The starting design is a 113-residue nanobody that lies against a helix, a strand and neighbouring loops of its target, a Roadblock/LAMTOR2 domain-containing protein from Zetaproteobacteria (possibly one domain of the protein).

Target: MQQNTSIKLDIRLRSILEETCQQYGLRSLLLADHDGLPVCHAGEISHAGMAAIAPELIRVGNHAARLGEYDSITCIALILEDSHLMVLRDVEINGTPYVLALDTTSVPPRIKQVLNTLRDRIAEAMNAYS

Starting nanobody: QVQLQESGGGLVQAGGSLRLSCAASGNISSFISMGWYRQAPGKEREFVAAITPSSTTYYADSVKGRFTISRDNAKNTVYLQMNSLKPEDTAVYYCASGASSYWGQGTQVTVSS

Co-folded model of the target and the binder:
């Protein structure tokens, strides 16, 4: 029973991530836990371990924002070699921290709305198959 | 709280094999990934491999084709089969779980030339 439920959730999460990649032209999208372990992905993942540093980068980014008298950051964007742009954000889903990692060539319009919608769809799926 | 018990490390000659085990016990979430990180002396901890509840696997590029992660969900145990070992694989290997915020003591893997 629990294995069957986990497979159904995996299929639903992959569908959500794949649809998001198609809608915004992302090369890949990774959902990871708070230790950076992959949970689910869409597209071709080349640097699965990068999600592990995301919570620290976001913490430092928020610190930097406060020193500059801003409130907080939405995400971290890394401009990488070979035209990769990696967008990283920590999210909380039902009280549990996760990481979203997007690989793309440009930041999608309204990135905060994109990330919040994605978080909410993932949360819905997790609630439906819990 | 989830508790992790690592085992299977040791000394092996280059080209050899080892199998690491990590047993998870306690309050285990139904959607939890498990995996392995490693840390060599003077280096940062690096990701090695992960497996999801649905048995999708992920590997660092440096171990692809040589290491295989697997999971026995009935025992809540994760295995790392390490083949074709190289001296650069020498490190302390740590089991990790999305439900745990701490690392155990790890298991030492030493590969001699």
């Amino acid at each position: 029973m629990q294995q069957n439920t986990s497979i159904k959730l995996d299929i639903r999460l992959r569908s959500i991530l794949e649809e998001t990649c198609q809608q915004y032209g992302l090369r890949s999208l990774l959902l990871a836990d708070h230790d950076g372990l992959p949970v689910c992905h869409a597209g071709e993942i080349s640097h699965a371990g990068m999600a592990a540093i995301a919570p620290e980068l976001i913490r430092v980014g928020n610190h930097a924002a406060r020193l500059g008298e801003y409130d907080s950051i939405t995400c971290i964007a890394l401009i990488l070699e070979d035209s990769h742009l990696m967008v990283l954000r920590d999210v909380e889903i039902n009280g549990t921290p996760y990481v979203l990692a997007l690989d793309t060539t440009s930041v999608p319009p309204r990135i905060k709305q994109v990330l919040n919608t994605l978080r909410d769809r993932i949360a819905e799926a997790m609630n439906a198959y819990s | 709280q989830v508790q992790l018990q690592e085992s299977g490390g040791g000394l092996v000659q280059a080209g050899g094999s080892l199998r690491l085990s990590c047993a998870a016990s306690g309050n285990i979430s139904s959607f939890i990934s498990m995996g392995w990180y490693r840390q060599a002396p003077g280096k940062e901890r690096e990701f090695v491999a992960a497996i999801t509840p649905s048995s999708t696997t992920y590997y660092a590029d440096s171990v692809k084709g040589r290491f295989t992660i697997s999971r026995d969900n009935a025992k809540n145990t994760v295995y790392l089969q390490m083949n074709s070992l190289k001296p650069e694989d020498t490190a302390v290997y740590y089991c990790a779980s999305g439900a745990s915020s701490y690392w155990g003591q790890g298991t030492q893997v030493t590969v001699s030339s």

Numbering is sequential along each chain, with no antibody scheme. In the binder's CDR1, S30 hydrogen-bonds to target S6, F31 rests on target L9, L13 and V39, and S33 bonds to the backbone of target P38. In CDR2, A50 touches target P38, S54 bonds to target D10, and Y58 meets target P38 and H41. CDR3 bonds to target D33 through the backbone of G98, while framework Y37 and F47 cover target L37 and P38.

All structures and binding effects here are computed from modelled interfaces, not measured. Every substitution is in the binder, and each variant is compared with the parent, the best design so far.

## Two arginines in CDR2

What do P53R and Y58R do together? The variant ranks far lower, and the parent stays. P53 only grazes target S6, but Y58 packs against target P38 and H41 and hydrogen-bonds to the histidine. A flexible, charged arginine may replace that ring poorly, though the variant has no reliable pose to check.

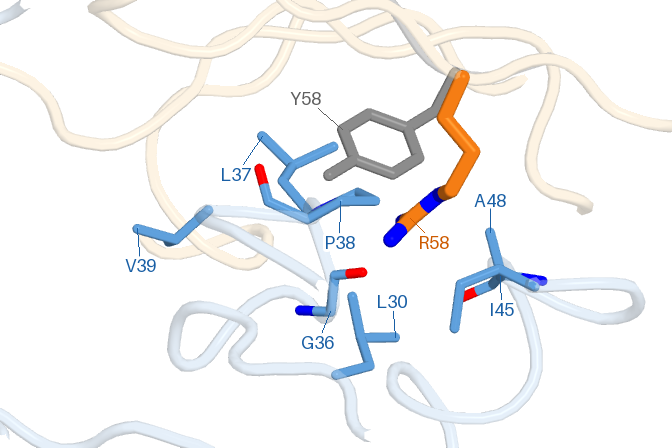
Y58R overlaid on the parent's pose near target L37, P38 and V39, with the old side chain gray, the new one orange and target residues blue. Each close-up shows one of several predicted models, with close polar atoms joined by dashes; only those that persist from model to model count as bonds in the text.

## Proline and glutamine in CDR2

How does T52P with S54Q fare? It is inferior by the score and is dropped. T52 lightly touches target P38 and V39, while S54 hydrogen-bonds to target D10. The new complex cannot be placed confidently, but glutamine may overshoot D10, or proline may distort the loop.

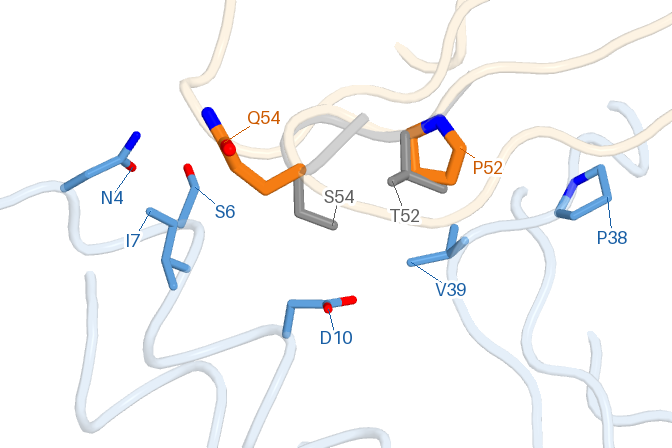
T52P and S54Q beside target S6, D10, P38 and V39.

## Positions 58 and 98

What if Y58R is paired with G98N? The model finds this variant much less likely to bind and gives it no dependable pose, so the parent remains. Two heavy setbacks now share Y58R, which suggests the tyrosine matters without isolating it. Asparagine could also disturb the backbone bond from G98 to target D33.

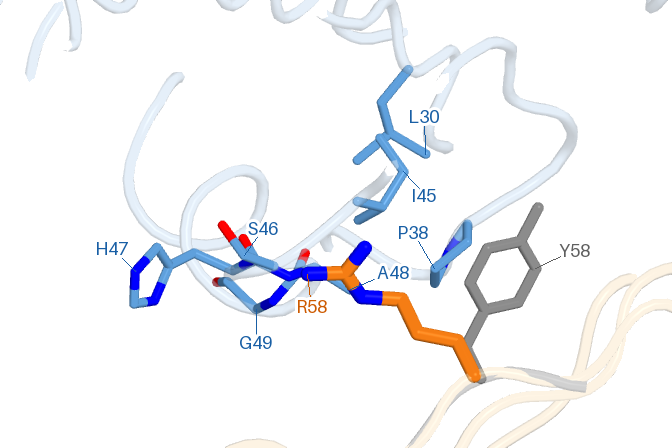
Y58R on the parent's pose, near target P38, H47 and A48.

## Hydrophobic residues in CDR3

Do S100I and S101L help? They are predicted to be deleterious and are not kept. Both serines skim target H34, and S100 also skims target D35. That polar edge probably offers greasy side chains little to bury against, although the new pose is uncertain.

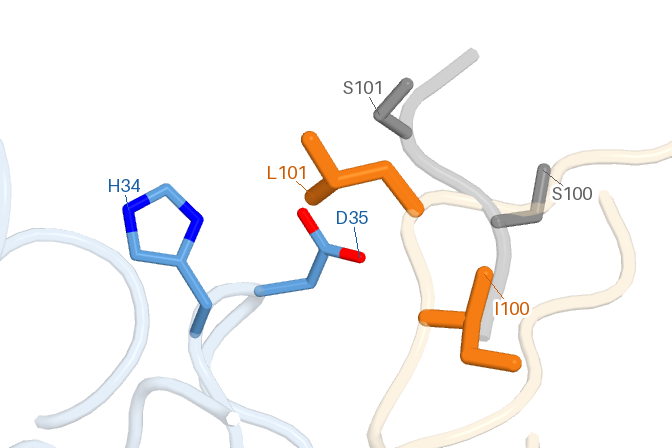
S100I and S101L next to target H34 and D35.

## One substitution in each CDR

What follows from I32L, P53S and G98S? The variant ranks higher and becomes the parent. I32 has no lasting contact, whereas L32 settles on target L9 and V39, and binder F31 lets go of these and of L13. Leucine seems to take over the hydrophobic patch.

S53 goes beyond proline's light touch, packing on target S6 and bonding to its backbone. S98 rests against target D33 in place of glycine's backbone bond. Binder S29 also gains a bond to target S6, and binder S33 reaches target V39. No one substitution can take the credit.

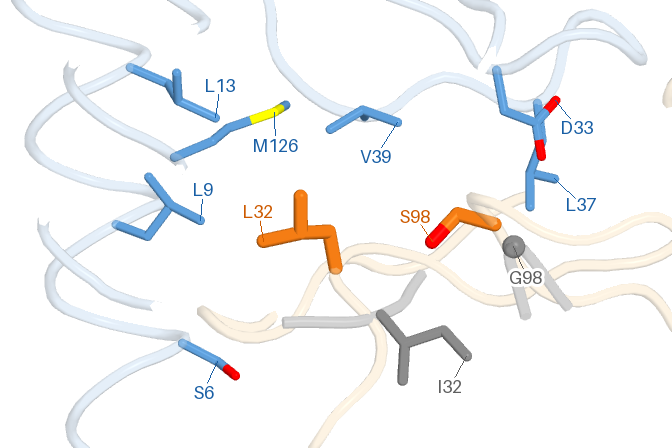
I32L and G98S near target L9, L13, D33 and V39, with the old binder laid onto the new pose.

## Positions 35 and 52

Is there room for G35I and T52L? The pair is predicted to bind far more weakly, leaving the parent in place. G35 just brushes target L37, and T52 brushes target D10 and V39. Without a credible new pose, crowding is only an inference, but a light contact need not mean spare room.

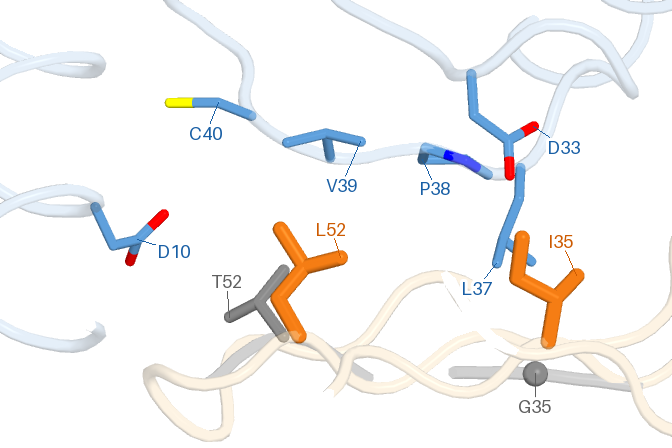
G35I and T52L on the parent's pose, near target D10, L37 and V39.

## Alanine and asparagine

What about S33A with A99N? This variant is superior by the score, and both substitutions carry forward. A33 gives up serine's bond to the backbone of target P38 but still packs on target L37 and V39, and binder T52 now packs on V39 too.

A99 only skims target D33, T96 and Y98. N99 packs against them, bonds through its backbone to D33, and hydrogen-bonds to target Y98 and the backbone of target P97. An amide, both donor and acceptor, suits this polar site and plausibly supplies much of the gain.

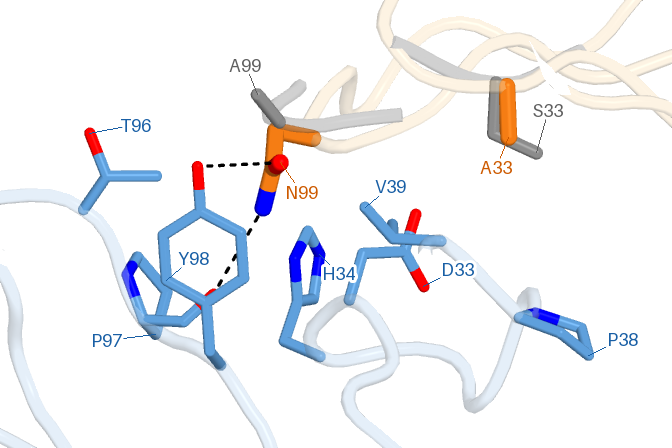
S33A and A99N among target D33, P38, V39, T96, P97 and Y98.

## Positions 56, 96 and 101

How do T56I, A96V and S101G compare with the parent? Together they are predicted to be neutral and are not adopted. I56 loses threonine's hydrogen bond to target R14, and binder T52 slips off target V39, while V96 packs on target L37 more fully than alanine does. Position 101 has no stable contact either way. Gains and losses may cancel.

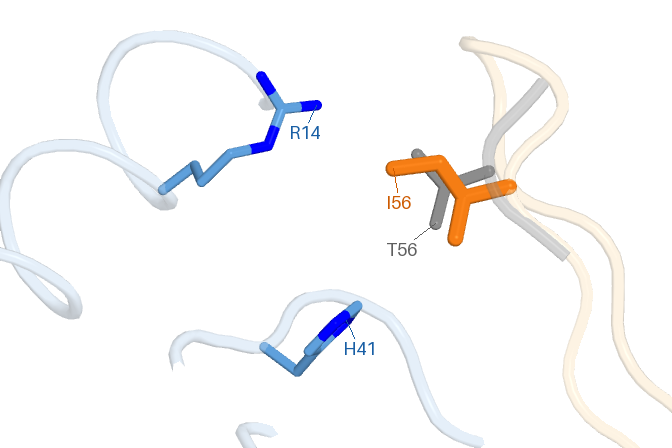
T56I beside target R14 and H41.

## Three substitutions in CDR1

What happens with S29P, A33Q and G35T? The variant is far inferior by the score and is discarded, with no trustworthy pose. Proline lacks a backbone NH and might break the bond from position 29 to target S6. Glutamine puts polar bulk where A33 meets target L37 and V39. Both variants that enlarge G35 fare badly, though neither changes it alone.

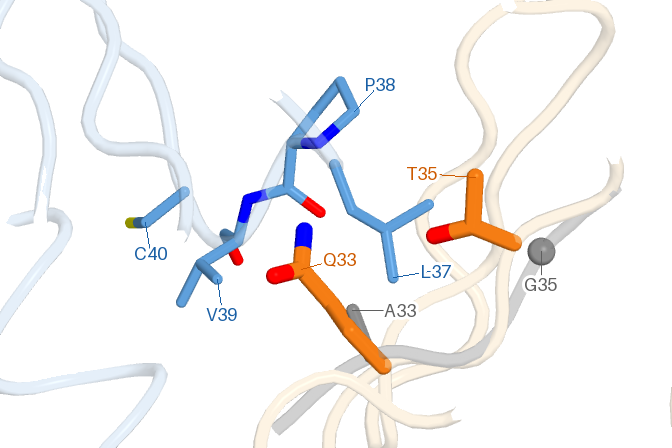
A33Q and G35T on the parent's pose, beside target L37, P38 and V39.

## Positions 30, 31 and 54

Where do S30R, F31Y and S54T leave the design? It is more likely to bind, by the model, and becomes the parent. T54 keeps serine's hold on target D10, adds a hydrogen bond to target R14 and packs on target I7, as might be expected of a hydroxyl with a methyl beside it. R30 trades faint contacts with target Q2 and S6 for packing on target M1, while Y31 grazes S6 where F31 is by now idle. Binder T52 loses its packing on target V39. Threonine is the likeliest contributor, but is not tested alone.

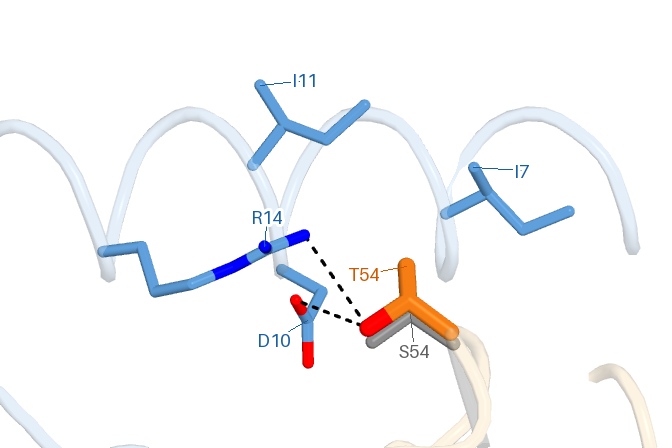
S54T beside target I7, D10, I11 and R14.

## Tyrosine and valine

Can the interface take A50Y and S98V? This variant ranks far below the parent, which is retained. A50 already packs on target L37, and S98 lies at the edge of target D33, L37 and V39. A large ring or a branched side chain could push the partners apart, though no firm pose emerges to show it.

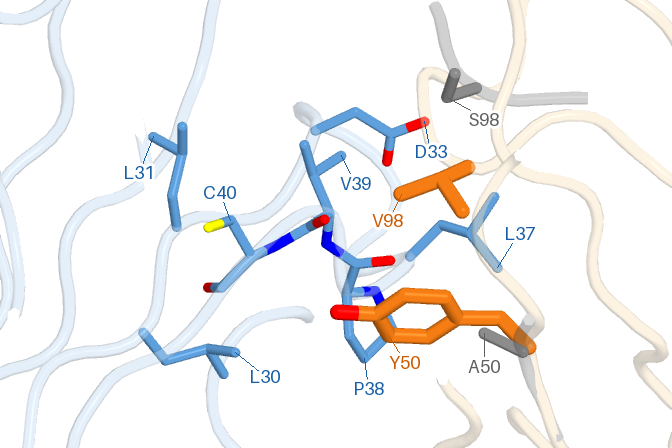
A50Y and S98V on the parent's pose, near target D33, L37, P38 and V39.

## Positions 30 and 53

What is the effect of R30T with S53V? The pair is predicted to be beneficial and is carried forward. T30 gives up arginine's contact with target M1 and bonds through its backbone to target S6. V53 loses serine's bond to the S6 backbone but extends its packing from S6 to target I7 and D10. Covering more of this helix may be worth more than the lost bond.

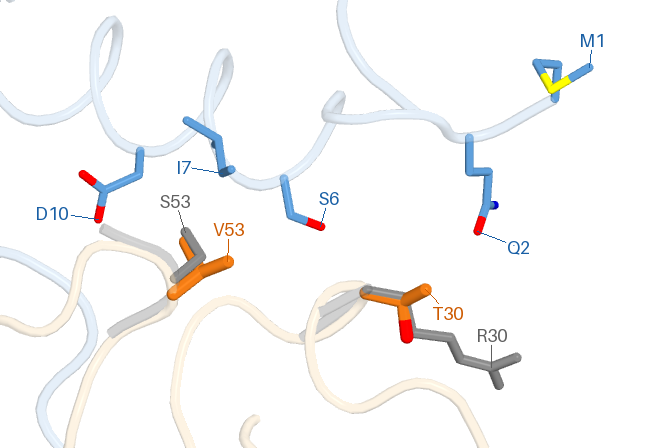
R30T and S53V near target M1, S6, I7 and D10.

## Positions 32, 52 and 99

How do L32R, T52A and N99R perform? The variant is predicted to bind much more weakly and is set aside. Its placement is unresolved, so the old contacts are the only guide. R32 would bring charge to hydrophobic target L9 and V39, and R99 may be too long to copy asparagine's fit against target T96 and Y98. T52 has only marginal contacts to lose.

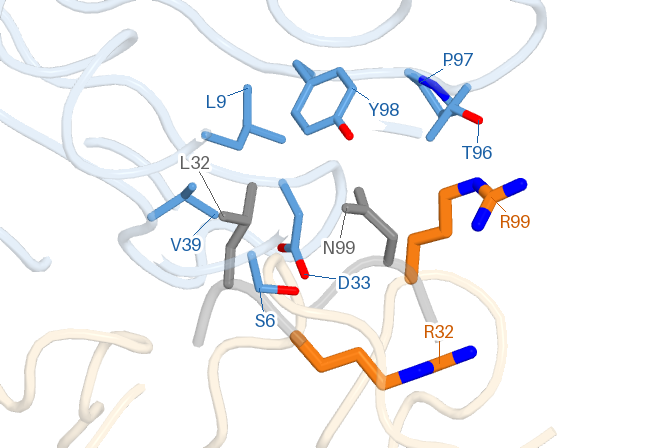
L32R and N99R on the parent's pose, near target L9, D33, V39 and Y98.

## Isoleucines and a serine

What comes of L32I, T54S and T56I? The variant ranks far lower, so the parent stands. I32 keeps target L9 and V39 but loses target D10. S54 still bonds to D10, yet no longer packs on it or bonds to target R14. New packing by I56 on R14 and by binder W103 on target D35 does not compensate. T56I also appears in the neutral variant, which casts suspicion on the two reversions.

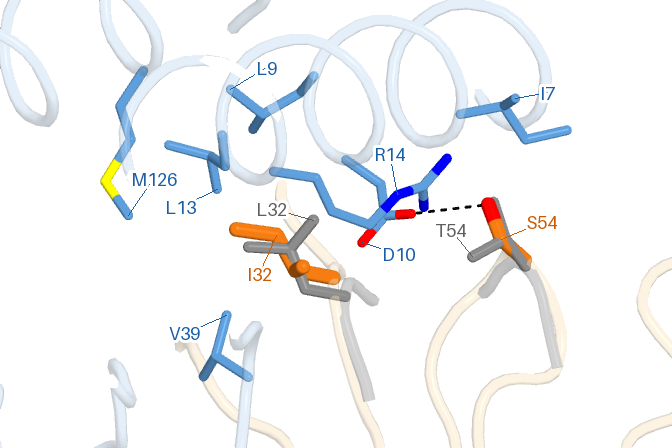
L32I and T54S among target L9, D10, R14 and V39.

## Two smaller side chains

Does trimming with T30S and S98G matter? The variant is less likely to bind, by the model, and is not kept. S30 preserves the backbone bond to target S6, G98 loses only a faint touch on target V39, and binder F47 gains target G49. These contacts do not explain the decline.

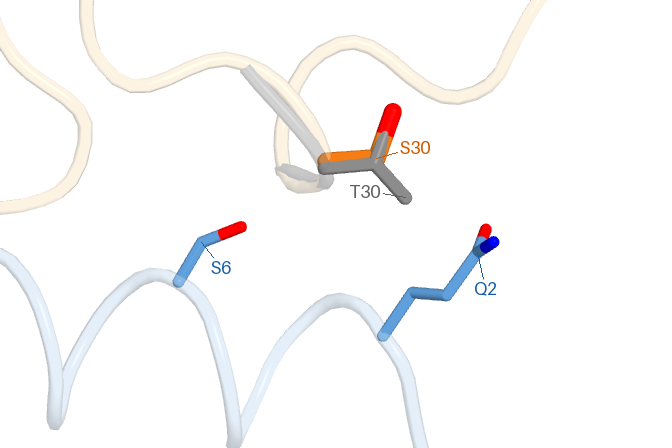
T30S beside target Q2 and S6.

## What this target favors

The best design, from the R30T and S53V variant, ranks far above the start and has a confidently modelled interface. It carries S30T, F31Y, I32L, S33A, P53V, S54T, G98S and A99N.

Final nanobody: QVQLQESGGGLVQAGGSLRLSCAASGNISTYLAMGWYRQAPGKEREFVAAITVTSTTYYADSVKGRFTISRDNAKNTVYLQMNSLKPEDTAVYYCASSNSSYWGQGTQVTVSS

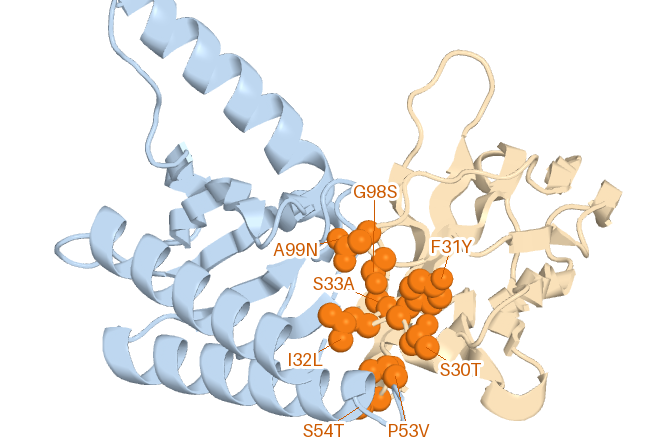
The final complex, with the target pale blue, the binder pale orange and side chains that differ from the start as orange spheres.

Along the target's helix, the predictions favor binder backbone bonds from positions 29 and 30 to target S6, leucine at 32 against target L9 and nearby V39, valine at 53 over target I7, and threonine at 54 bonding to target D10 and R14. Around target L37 and P38, they favor keeping binder Y37, F47 and Y58, the last also bonding to target H41, with small residues at binder 33, 35, 50 and 98. Asparagine at binder 99 suits target D33, T96 and Y98. At the rim, binder D61 bonds to target H47, while binder E44 sits near the like charge of target E56, an untested point.

The predictions disfavor variants with bulk at those small positions, arginine at binder 32, 58 or 99, proline at 29 or 52, or hydrophobic residues at 100 and 101. Since substitutions always come in groups, each single-position preference remains an inference.